# An antibody Fv against a Eubacteriales 5'-deoxynucleotidase

An arginine on one of the target's helices was the most distinctive residue of the site, offering a positive charge, a long stem to pack against and a backbone open to hydrogen bonding. The target was a 5'-deoxynucleotidase from Eubacteriales, possibly a single domain of it. All structures and binding effects described here were inferred by computation, and none was observed experimentally.

Target sequence: MPMVTTQAQGILSFIQQAESLKKHLRTAWSSDGRHESIAEHTWRMSLLAMCLLPYEQELNPAKVLKICLIHDLGEACEGDVSAILSEDKDNKAIREKVCLDQLLQSLEPQLRGEFLSLWQEYNEGHSAEAKFVRGVDKLETLIQHNQGLNPVNLDFAFNLEYGSEWTSRSETLSVLRTLIDNETSENAKKDKLKADADGHTTPNHAQNTP

Starting antibody Fv: VH: EVQLVESGGGLVQPGGSLRLSCAASEFPLRTFEISWVRQAPGKGLEWVSVILQRGRTYYADSVKGRFTISRDNSKNTLYLQMNSLRAEDTGVYYCARQLFYNGDYWGQGTLVTVSS VL: DIQMTQSPSSLSASVGDRVTITCQASQDIINDLNWYQQKPGKAPKLLIFDASNLKTGVPSRFSASGSGTDFTFTISSLQPEDIATYYCHQIKRKPWTFGQGTRLEIK

Predicted starting complex, target first:
């Protein structure tokens, strides 16, 4: 079916609004110290998923990559609700759903429904594809923390447990996690040696992305 | 092929000790969560213990303080040290690698009998 | 700990019958529940994962449903080779507990 102008206008509006994911910063840093955006994280976790999918014959590769691309769309509005940082998990999901609904409203109903369904699948975490993407998301974050020029007090010891519920029972992700955890352990050792020399050791847990 | 083989079962008196082994083939034990599950004769399955990739351990209340799960990564072997054994510890002991969607791998089991 | 209560504890049925087994969790486990089949002298075999997903290679007469605390396992047309004990098993929170089992026999 050829695309008509009103459909194109809706897609353009959606893509313009998605720019906010390029501006929303994560608690992660590049090797030269630049703050990572949500969009950069999403791109590299999708690339990681693509590398791993040949070893995951039971998974639908198109669905995995789609979930990767859209799983953080509900964070496009997060800066508008910073005063609610203490709200519980249920309230966060409700706000992300509201944000997602607003972001998707310019799309045709069928496409809007597909994106919402993929986001919900990720958020619920029940399907094999969703479990895999949740694990890849955690691994990408851990890789970036290990590579980054990070603030003092990034808690690498906390990172040894971070996301393990999603990686520990996936065959492919467990193999990769072991290599990543070796690096995390080395970074935790370096921080302990520096802290012992300096005489002060206050870990900053705020650096770990939810 | 992926295999788990239990050994070390036998007859032991109440209050005694026994160490079970589970040898893994075709995968490194350190990479996965590995559990012990037991089954008393004619009874149901009972989860006993698990060791996580980084070495953290969990135990069922019925064995906590008496059993210790461990592994030797150089021998690719899982152990269950059982102390202060009781008659109700009698059963077949399995080691298992339980995954999300990749399937499970279970050993054949090894029989432990606690009897005077 | 999460207790898993399975009903019935034993069941006799004829070939071709529909068999239903239920499992109740003491806490909400969402869909983190697996169903196992165990034949005498053998290790348990996974049939259904995540409450409703049939493992590859398992016959289509097996099915399951449920979420939260109440789960159901069904054999639509019992076959002689289905004689076994069936267990539900929650994987939401350690310790990962099993139901008591349902011993299934052919009349």
């Amino acid at each position: 079916m050829p695309m008509v102008t009103t459909q194109a206008q809706g897609i353009l509006s959606f893509i313009q609004q998605a720019e906010s994911l390029k501006k929303h910063l994560r608690t992660a840093w590049s090797s030269d110290g630049r703050h990572e955006s949500i969009a950069e994280h999403t791109w590299r976790m999708s690339l990681l998923a693509m590398c791993l999918l040949p070893y995951e014959q039971e998974l639908n590769p198109a669905k995995v990559l789609k979930i990767c691309l859209i799983h953080d769309l509900g964070e496009a509005c997060e800066g508008d609700v910073s005063a609610i940082l203490s709200e519980d998990k249920d309230n966060k999901a409700i706000r992300e759903k509201v944000c997602l609904d607003q972001l998707l409203q310019s799309l045709e109903p069928q496409l809007r429904g597909e994106f919402l369904s993929l986001w919900q699948e990720y958020n619920e975490g029940h399907s094999a594809e969703a479990k895999f993407v949740r694990g890849v998301d955690k691994l990408e974050t851990l890789i970036q923390h290990n590579q980054g020029l990070n603030p003092v007090n990034l808690d690498f010891a906390f990172n040894l447990e971070y996301g393990s519920e999603w990686t520990s029972r996936s065959e492919t992700l467990s193999v990769l996690r072991t290599l990543i955890d070796n690096e995390t352990s080395e970074n935790a050792k370096k921080d302990k040696l520096k802290a012992d020399a300096d005489g002060h050791t206050t870990p900053n847990h705020a650096q770990n992305t939810p | 092929e992926v295999q788990l083989v239990e050994s070390g079962g036998g007859l032991v008196q109440p209050g005694g000790s026994l160490r079970l082994s589970c040898a893994a083939s075709e995968f490194p034990l350190r990479t996965f969560e590995i559990s012990w599950v037991r089954q008393a004769p004619g009874k149901g399955l009972e989860w006993v213990s698990v060791i996580l990739q980084r070495g953290r351990t969990y135990y069922a209340d019925s064995v906590k303080g008496r059993f210790t799960i461990s592994r030797d990564n150089s021998k690719n072997t899982l152990y269950l040290q059982m102390n202060s054994l009781r008659a109700e510890d009698t059963g077949v002991y399995y080691c298992a690698r339980q995954l999300f969607y990749n399937g499970d791998y279970w050993g054949q089991g090894t029989l432990v009998t606690v009897s005077s | 700990d999460i207790q898993m209560t399975q009903s019935p504890s034993s069941l006799s049925a004829s070939v071709g019958d529909r068999v239903t087994i239920t499992c109740q969790a003491s806490q909400d486990i969402i869909n983190d529940l697996n169903w196992y089949q165990q034949k005498p002298g053998k290790a348990p075999k996974l049939l259904i994962f995540d409450a409703s997903n049939l493992k590859t290679g398992v016959p289509s007469r097996f099915s399951a449903s449920g979420s939260g605390t109440d789960f159901t396992f069904t054999i639509s047309s019992l076959q002689p080779e289905d004689i076994a004990t069936y267990y539900c098993h929650q994987i939401k929170r350690k310790p990962w507990t099993f139901g008591q089992g349902t011993r299934l026999e052919i009349k």

Numbering is sequential along each chain. H: and L: mark the binder's heavy and light chains, and unprefixed residues, such as that arginine, R169, belong to the target. Each variant was built on the best design so far and compared with it.

## The heavy-chain loops

The first variant combined F to V at position H:32, R to F at H:97 and F to G at H:100. The predicted outcome was a large loss of affinity. No reliable pose emerged. The original residues had packed on E171 and S174, formed a salt bridge with E171, and lain against K131 and R169, respectively, so both shape and charge pairing probably suffered.

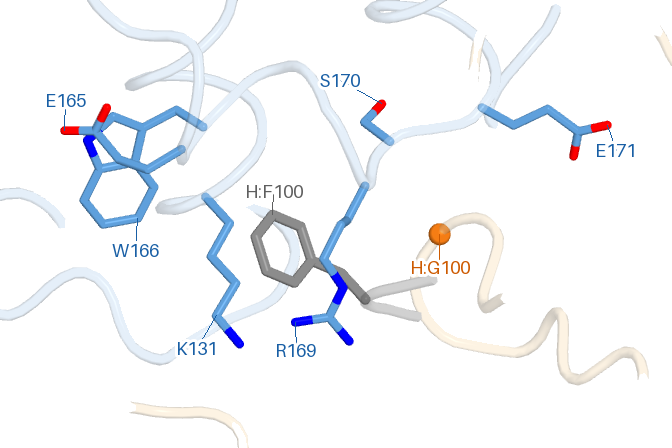
F to G at H:100, overlaid on the earlier pose near K131, R169 and E171, with the old side chain gray, the new one orange and the target blue. In every panel, a dashed line is a polar contact in that particular model; the discussion ignores those that don't recur across predictions.

Introducing E to L at position H:33 and F to S at H:100 sharply lowered predicted affinity. The model again could not place the binder confidently. Leucine could not repeat the hydrogen bond from H:E33 to S168, and serine offered little surface to cover R169.

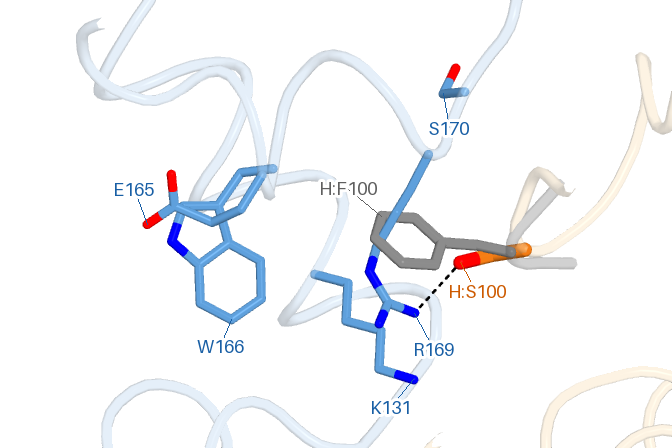
F to S at H:100, near K131 and R169.

With E to Y at position H:33, Q to N at H:53 and Y to L at H:101, the computed verdict was much worse binding. The pose was uncertain. The first two positions had touched S168, while H:Y101 had packed on L59 and A128 and given E56 a hydrogen bond that leucine could not supply.

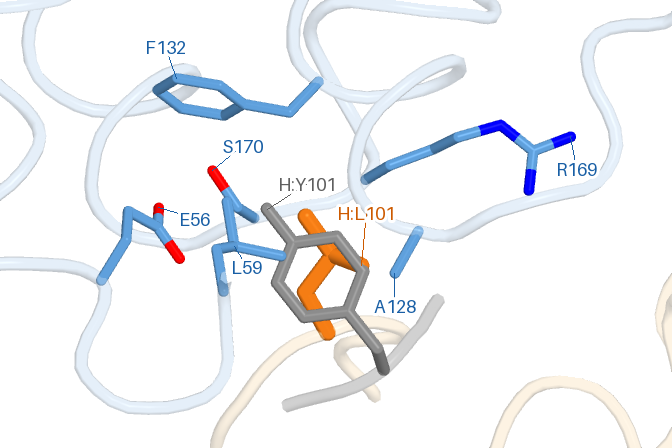
Y to L at H:101, near E56, L59 and A128.

## The light chain and the interface margins

Given E to Q at position H:33 and D to E at L:32, the model expected improved binding. L:D32 had only grazed K131, whereas the longer glutamate formed a salt bridge with R169. L:F49 and L:T56 also engaged E58, although H:Q33 nearly left S168 and some packing on K131, A128 and H126 disappeared. The new charge pair plausibly helped, but was not tested alone. Both replacements were kept.

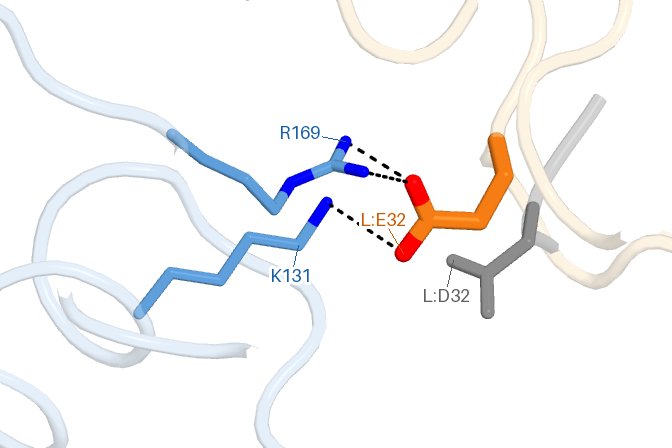
D to E at L:32, with K131 and R169.

Carrying D to N at position H:104 and K to Y at L:94, the binder was predicted to interact more strongly. Neither position touched the target consistently before or after, so contacts did not explain the gain. Both replacements were carried forward.

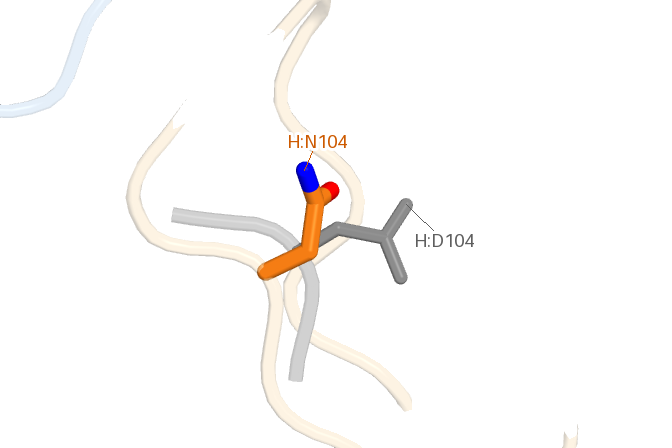
D to N at H:104, with no target residue close enough to draw.

For T to Q at position H:31, E to Q at L:32 and F to Y at L:49, the model expected binding to fall steeply. L:E32 had by then bridged both K131 and R169; its neutral counterpart held neither, suggesting that charge mattered. H:Q31 lost threonine's packing on S174 and hydrogen bond to T178, and L:Y49 only brushed E58.

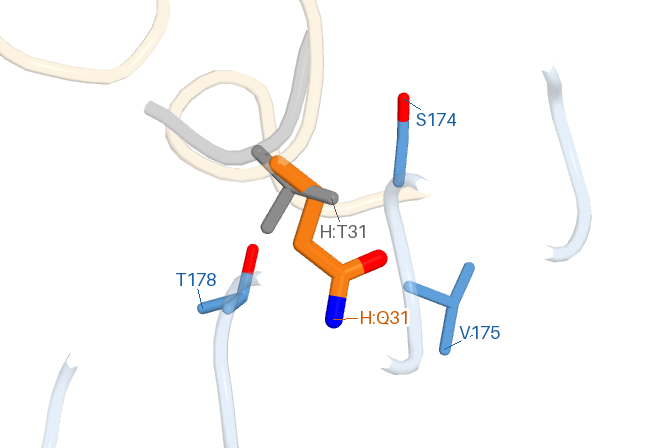
T to Q at H:31, with S174, V175 and T178.

Next came G to V at position H:103 and L to D at L:54, with a large predicted loss of affinity. These positions had scarcely touched E171 and E58, respectively, but H:Y101 now lost its hold on E56. Valine may have distorted CDR-H3, or aspartate may have been unfavorable near the acidic E58.

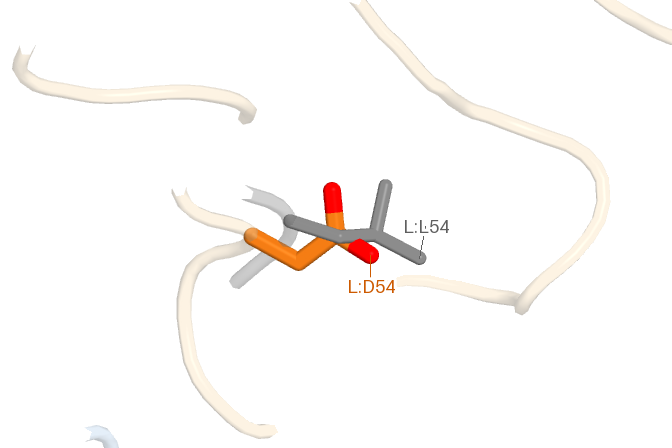
L to D at L:54, with no target residue close enough to draw.

## CDR-H3 and its neighbors

Introducing L to E at position H:99, F to W at H:100 and E to T at L:32 lowered predicted affinity. H:E99 traded packing on E171 for R169, and tryptophan added contact with K131 and a backbone hydrogen bond to R169. However, L:T32 lost the salt bridges to K131 and R169, which may have outweighed the additions.

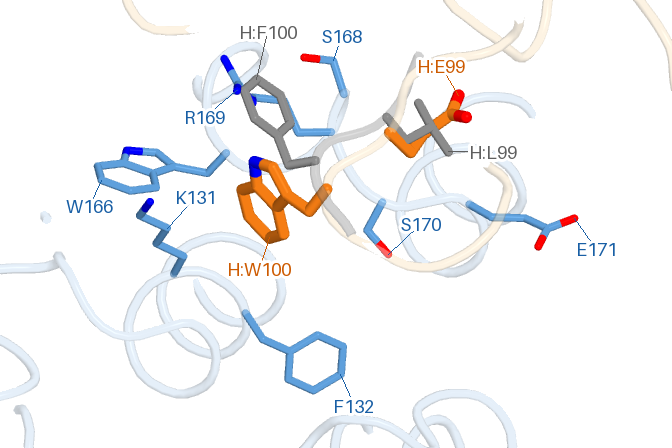
L to E at H:99 and F to W at H:100, near K131, R169 and E171.

For L to H at position H:99, F to M at L:49 and K to F at L:55, the computed verdict was far weaker binding. No dependable pose was found. The replacements altered packing on S170, E171 and E58, and removed the positive charge that L:K55 had paired with E58.

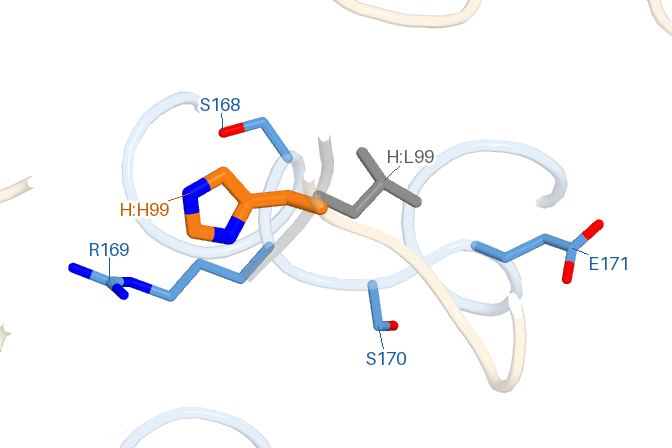
L to H at H:99, overlaid on the earlier pose near S170 and E171.

Given R to T at position H:54, F to L at H:100 and G to A at H:103, the model expected diminished binding. Leucine still packed on R169, and alanine rested on E171. Threonine, however, gave up arginine's packing on L160 and salt bridge with E161, and L:K55 lost its bridge to E58. The missing charge pairs were a plausible cause.

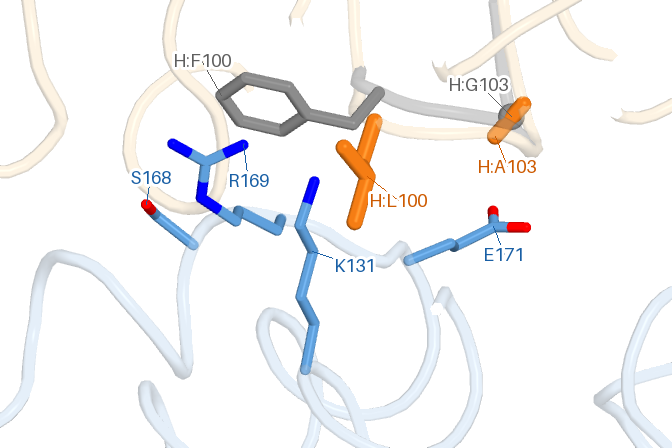
F to L at H:100 and G to A at H:103, near R169 and E171.

Carrying T to S at position H:31 and Y to S at H:101, the binder formed a weaker predicted interaction. H:S31 kept the hydrogen bond to T178 but stopped packing on S174 and V175. H:S101 seemed too short to replace tyrosine, which had bonded to E56 and spread over E58, L59 and S170.

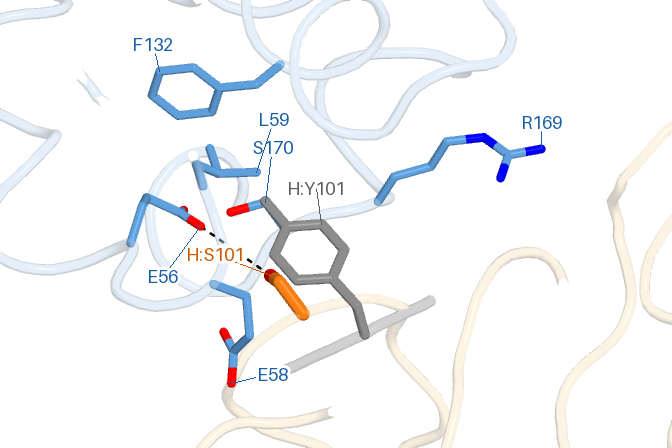
Y to S at H:101, near E56, E58, L59 and S170.

For L to Y at position H:99 and N to D at L:31, binding was expected to drop sharply. The model found no convincing pose. Tyrosine may have crowded leucine's place against S170 and E171, while aspartate lacked the amide with which L:N31 had probably bonded to the backbone of H126.

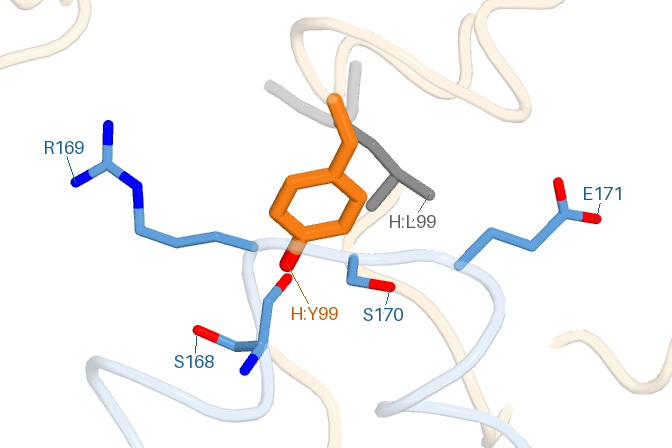
L to Y at H:99, near S170 and E171.

Y to S at position H:101 was then paired with K to N at L:55, and the predicted loss of affinity was large. The tyrosine contacts and the salt bridge to E58 vanished, and H:N102 released E56, S170 and E171. The drop exceeded that of the earlier H:S101 variant, consistent with H:Y101 and L:K55 jointly holding the acidic loop.

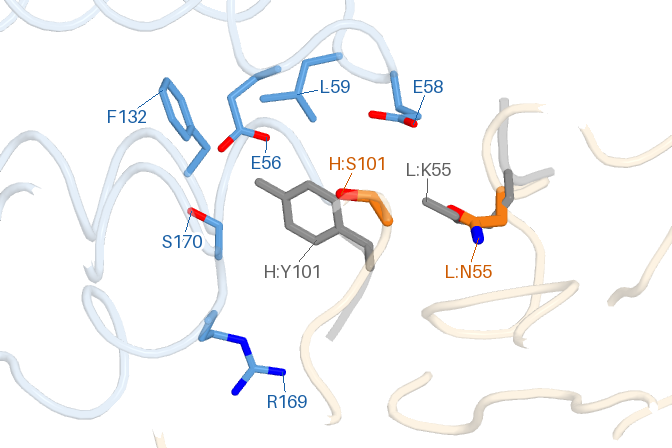
Y to S at H:101, from the variant with K to N at L:55, near E56, E58 and L59.

## The rim and the center

Introducing R to Y at position H:54 and L to G at L:54 reduced predicted affinity. Tyrosine left L160 and E161 to pack on S164 and hydrogen-bond with R177 and D181, while L:54 remained marginal to E58. The new bonds may not have repaid the lost salt bridge, or glycine may have loosened CDR-L2.

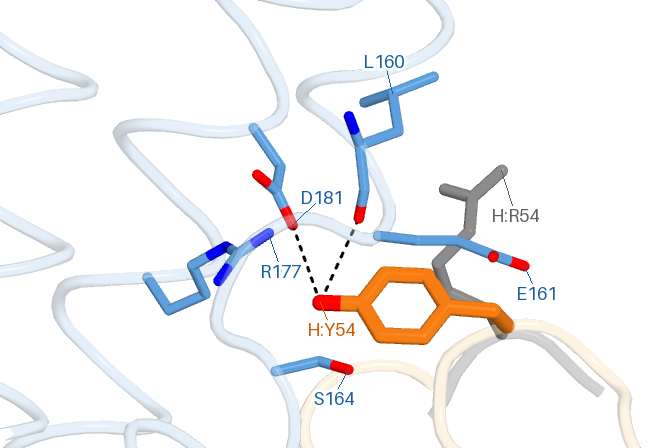
R to Y at H:54, with L160, E161, S164, R177 and D181.

With I to M at position H:34, F to Y at H:100 and K to Y at L:92, the computed verdict was better binding. H:Y100 kept the ring packing on R169 and added a backbone hydrogen bond to it, while H:F32 gained V175. Leucine and tryptophan had made that bond in weaker variants, so it could not alone explain the gain. H:34 and L:92 made no lasting contact before or after. All three replacements were retained.

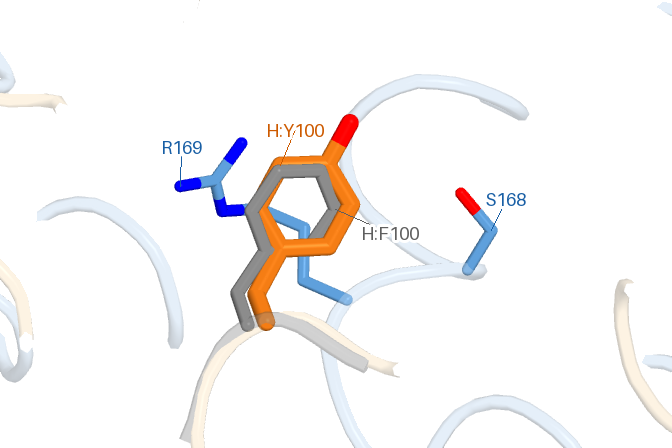
F to Y at H:100, with S168 and R169.

Given L to H at position H:99, I to L at L:30 and T to S at L:56, the model expected weaker binding. Histidine kept leucine's contacts and reached R169 and the backbone of S168, but H:Y100 lost its backbone bond to R169. L:L30 drew back from H126, and L:S56 kept only the backbone hydrogen bond to E58, alongside some packing. Gains at H:99 apparently failed to offset these losses.

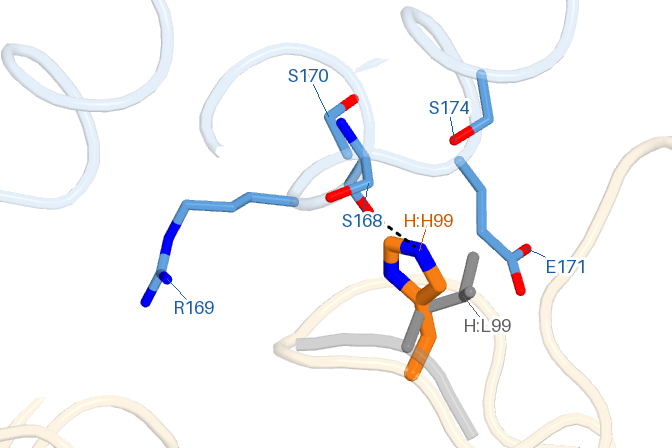
L to H at H:99, with S168, R169, S170 and E171.

Carrying T to N at position H:31, I to Y at L:30 and E to D at L:32, the binder was predicted to interact far more weakly. H:N31 moved from S174 and V175 to T178, H:N102 left S170, and L:N31 lost a hydrogen bond to K131. Yet L:Y30 still packed on H126 and L:D32 kept the salt bridges to K131 and R169, so contacts only partly explained the drop.

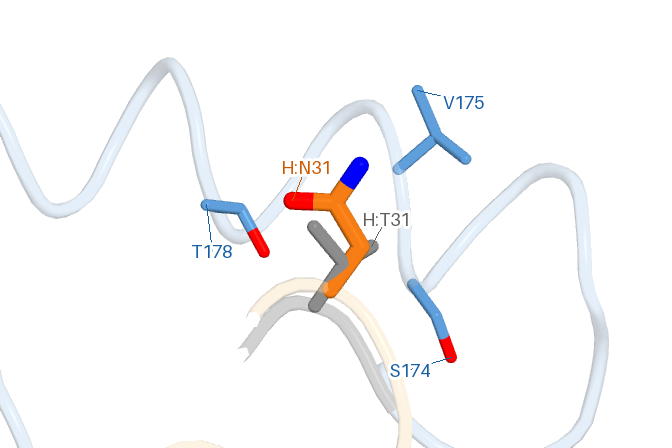
T to N at H:31, with S174, V175 and T178.

## The whole interface

The best design overall carried H:Q33, H:M34, H:Y100, H:N104, L:E32, L:Y92 and L:Y94. Its modelled interface was confident, and its predicted binding was far better than that of the starting design.

Final antibody Fv: VH: EVQLVESGGGLVQPGGSLRLSCAASEFPLRTFQMSWVRQAPGKGLEWVSVILQRGRTYYADSVKGRFTISRDNSKNTLYLQMNSLRAEDTGVYYCARQLYYNGNYWGQGTLVTVSS VL: DIQMTQSPSSLSASVGDRVTITCQASQDIINELNWYQQKPGKAPKLLIFDASNLKTGVPSRFSASGSGTDFTFTISSLQPEDIATYYCHQIYRYPWTFGQGTRLEIK

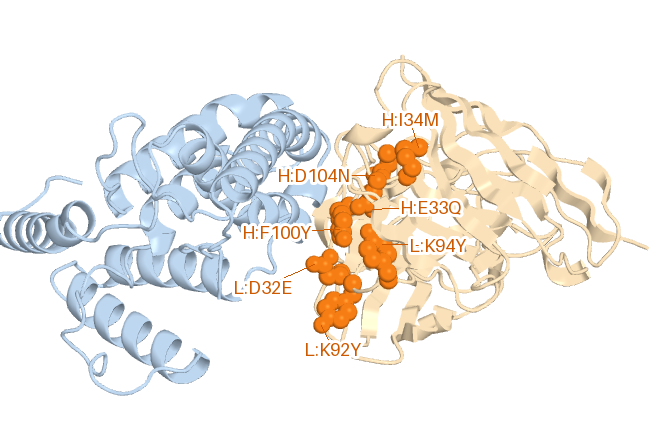
The final complex, with the target pale blue, the binder pale orange and side chains that differ from the start as orange spheres.

The predictions favored an aromatic ring against R169, with tyrosine at H:100 in the best design, and acids facing the basic patch: glutamate at L:32 for K131 and R169, and aspartate at L:50 for K131. The target's glutamates called for hydrogen bonds and positive charge, with H:Y101 and H:N102 at E56, L:K55 and L:T56 at E58, and H:R97 at E171.

Around these, the favored design packed H:T31 and H:F32 on S174 and V175, H:L99 on S170 and E171, H:R54 on L160, L:F49 on E58, and L:I30 and L:N31 on H126.

The predictions argued against shrinking H:100 or H:101, neutralizing L:32, L:55 or H:54, enlarging H:G103, and replacing H:T31 or H:L99. Because every variant combined replacements, these preferences were inferred from patterns, and no single side chain was tested alone.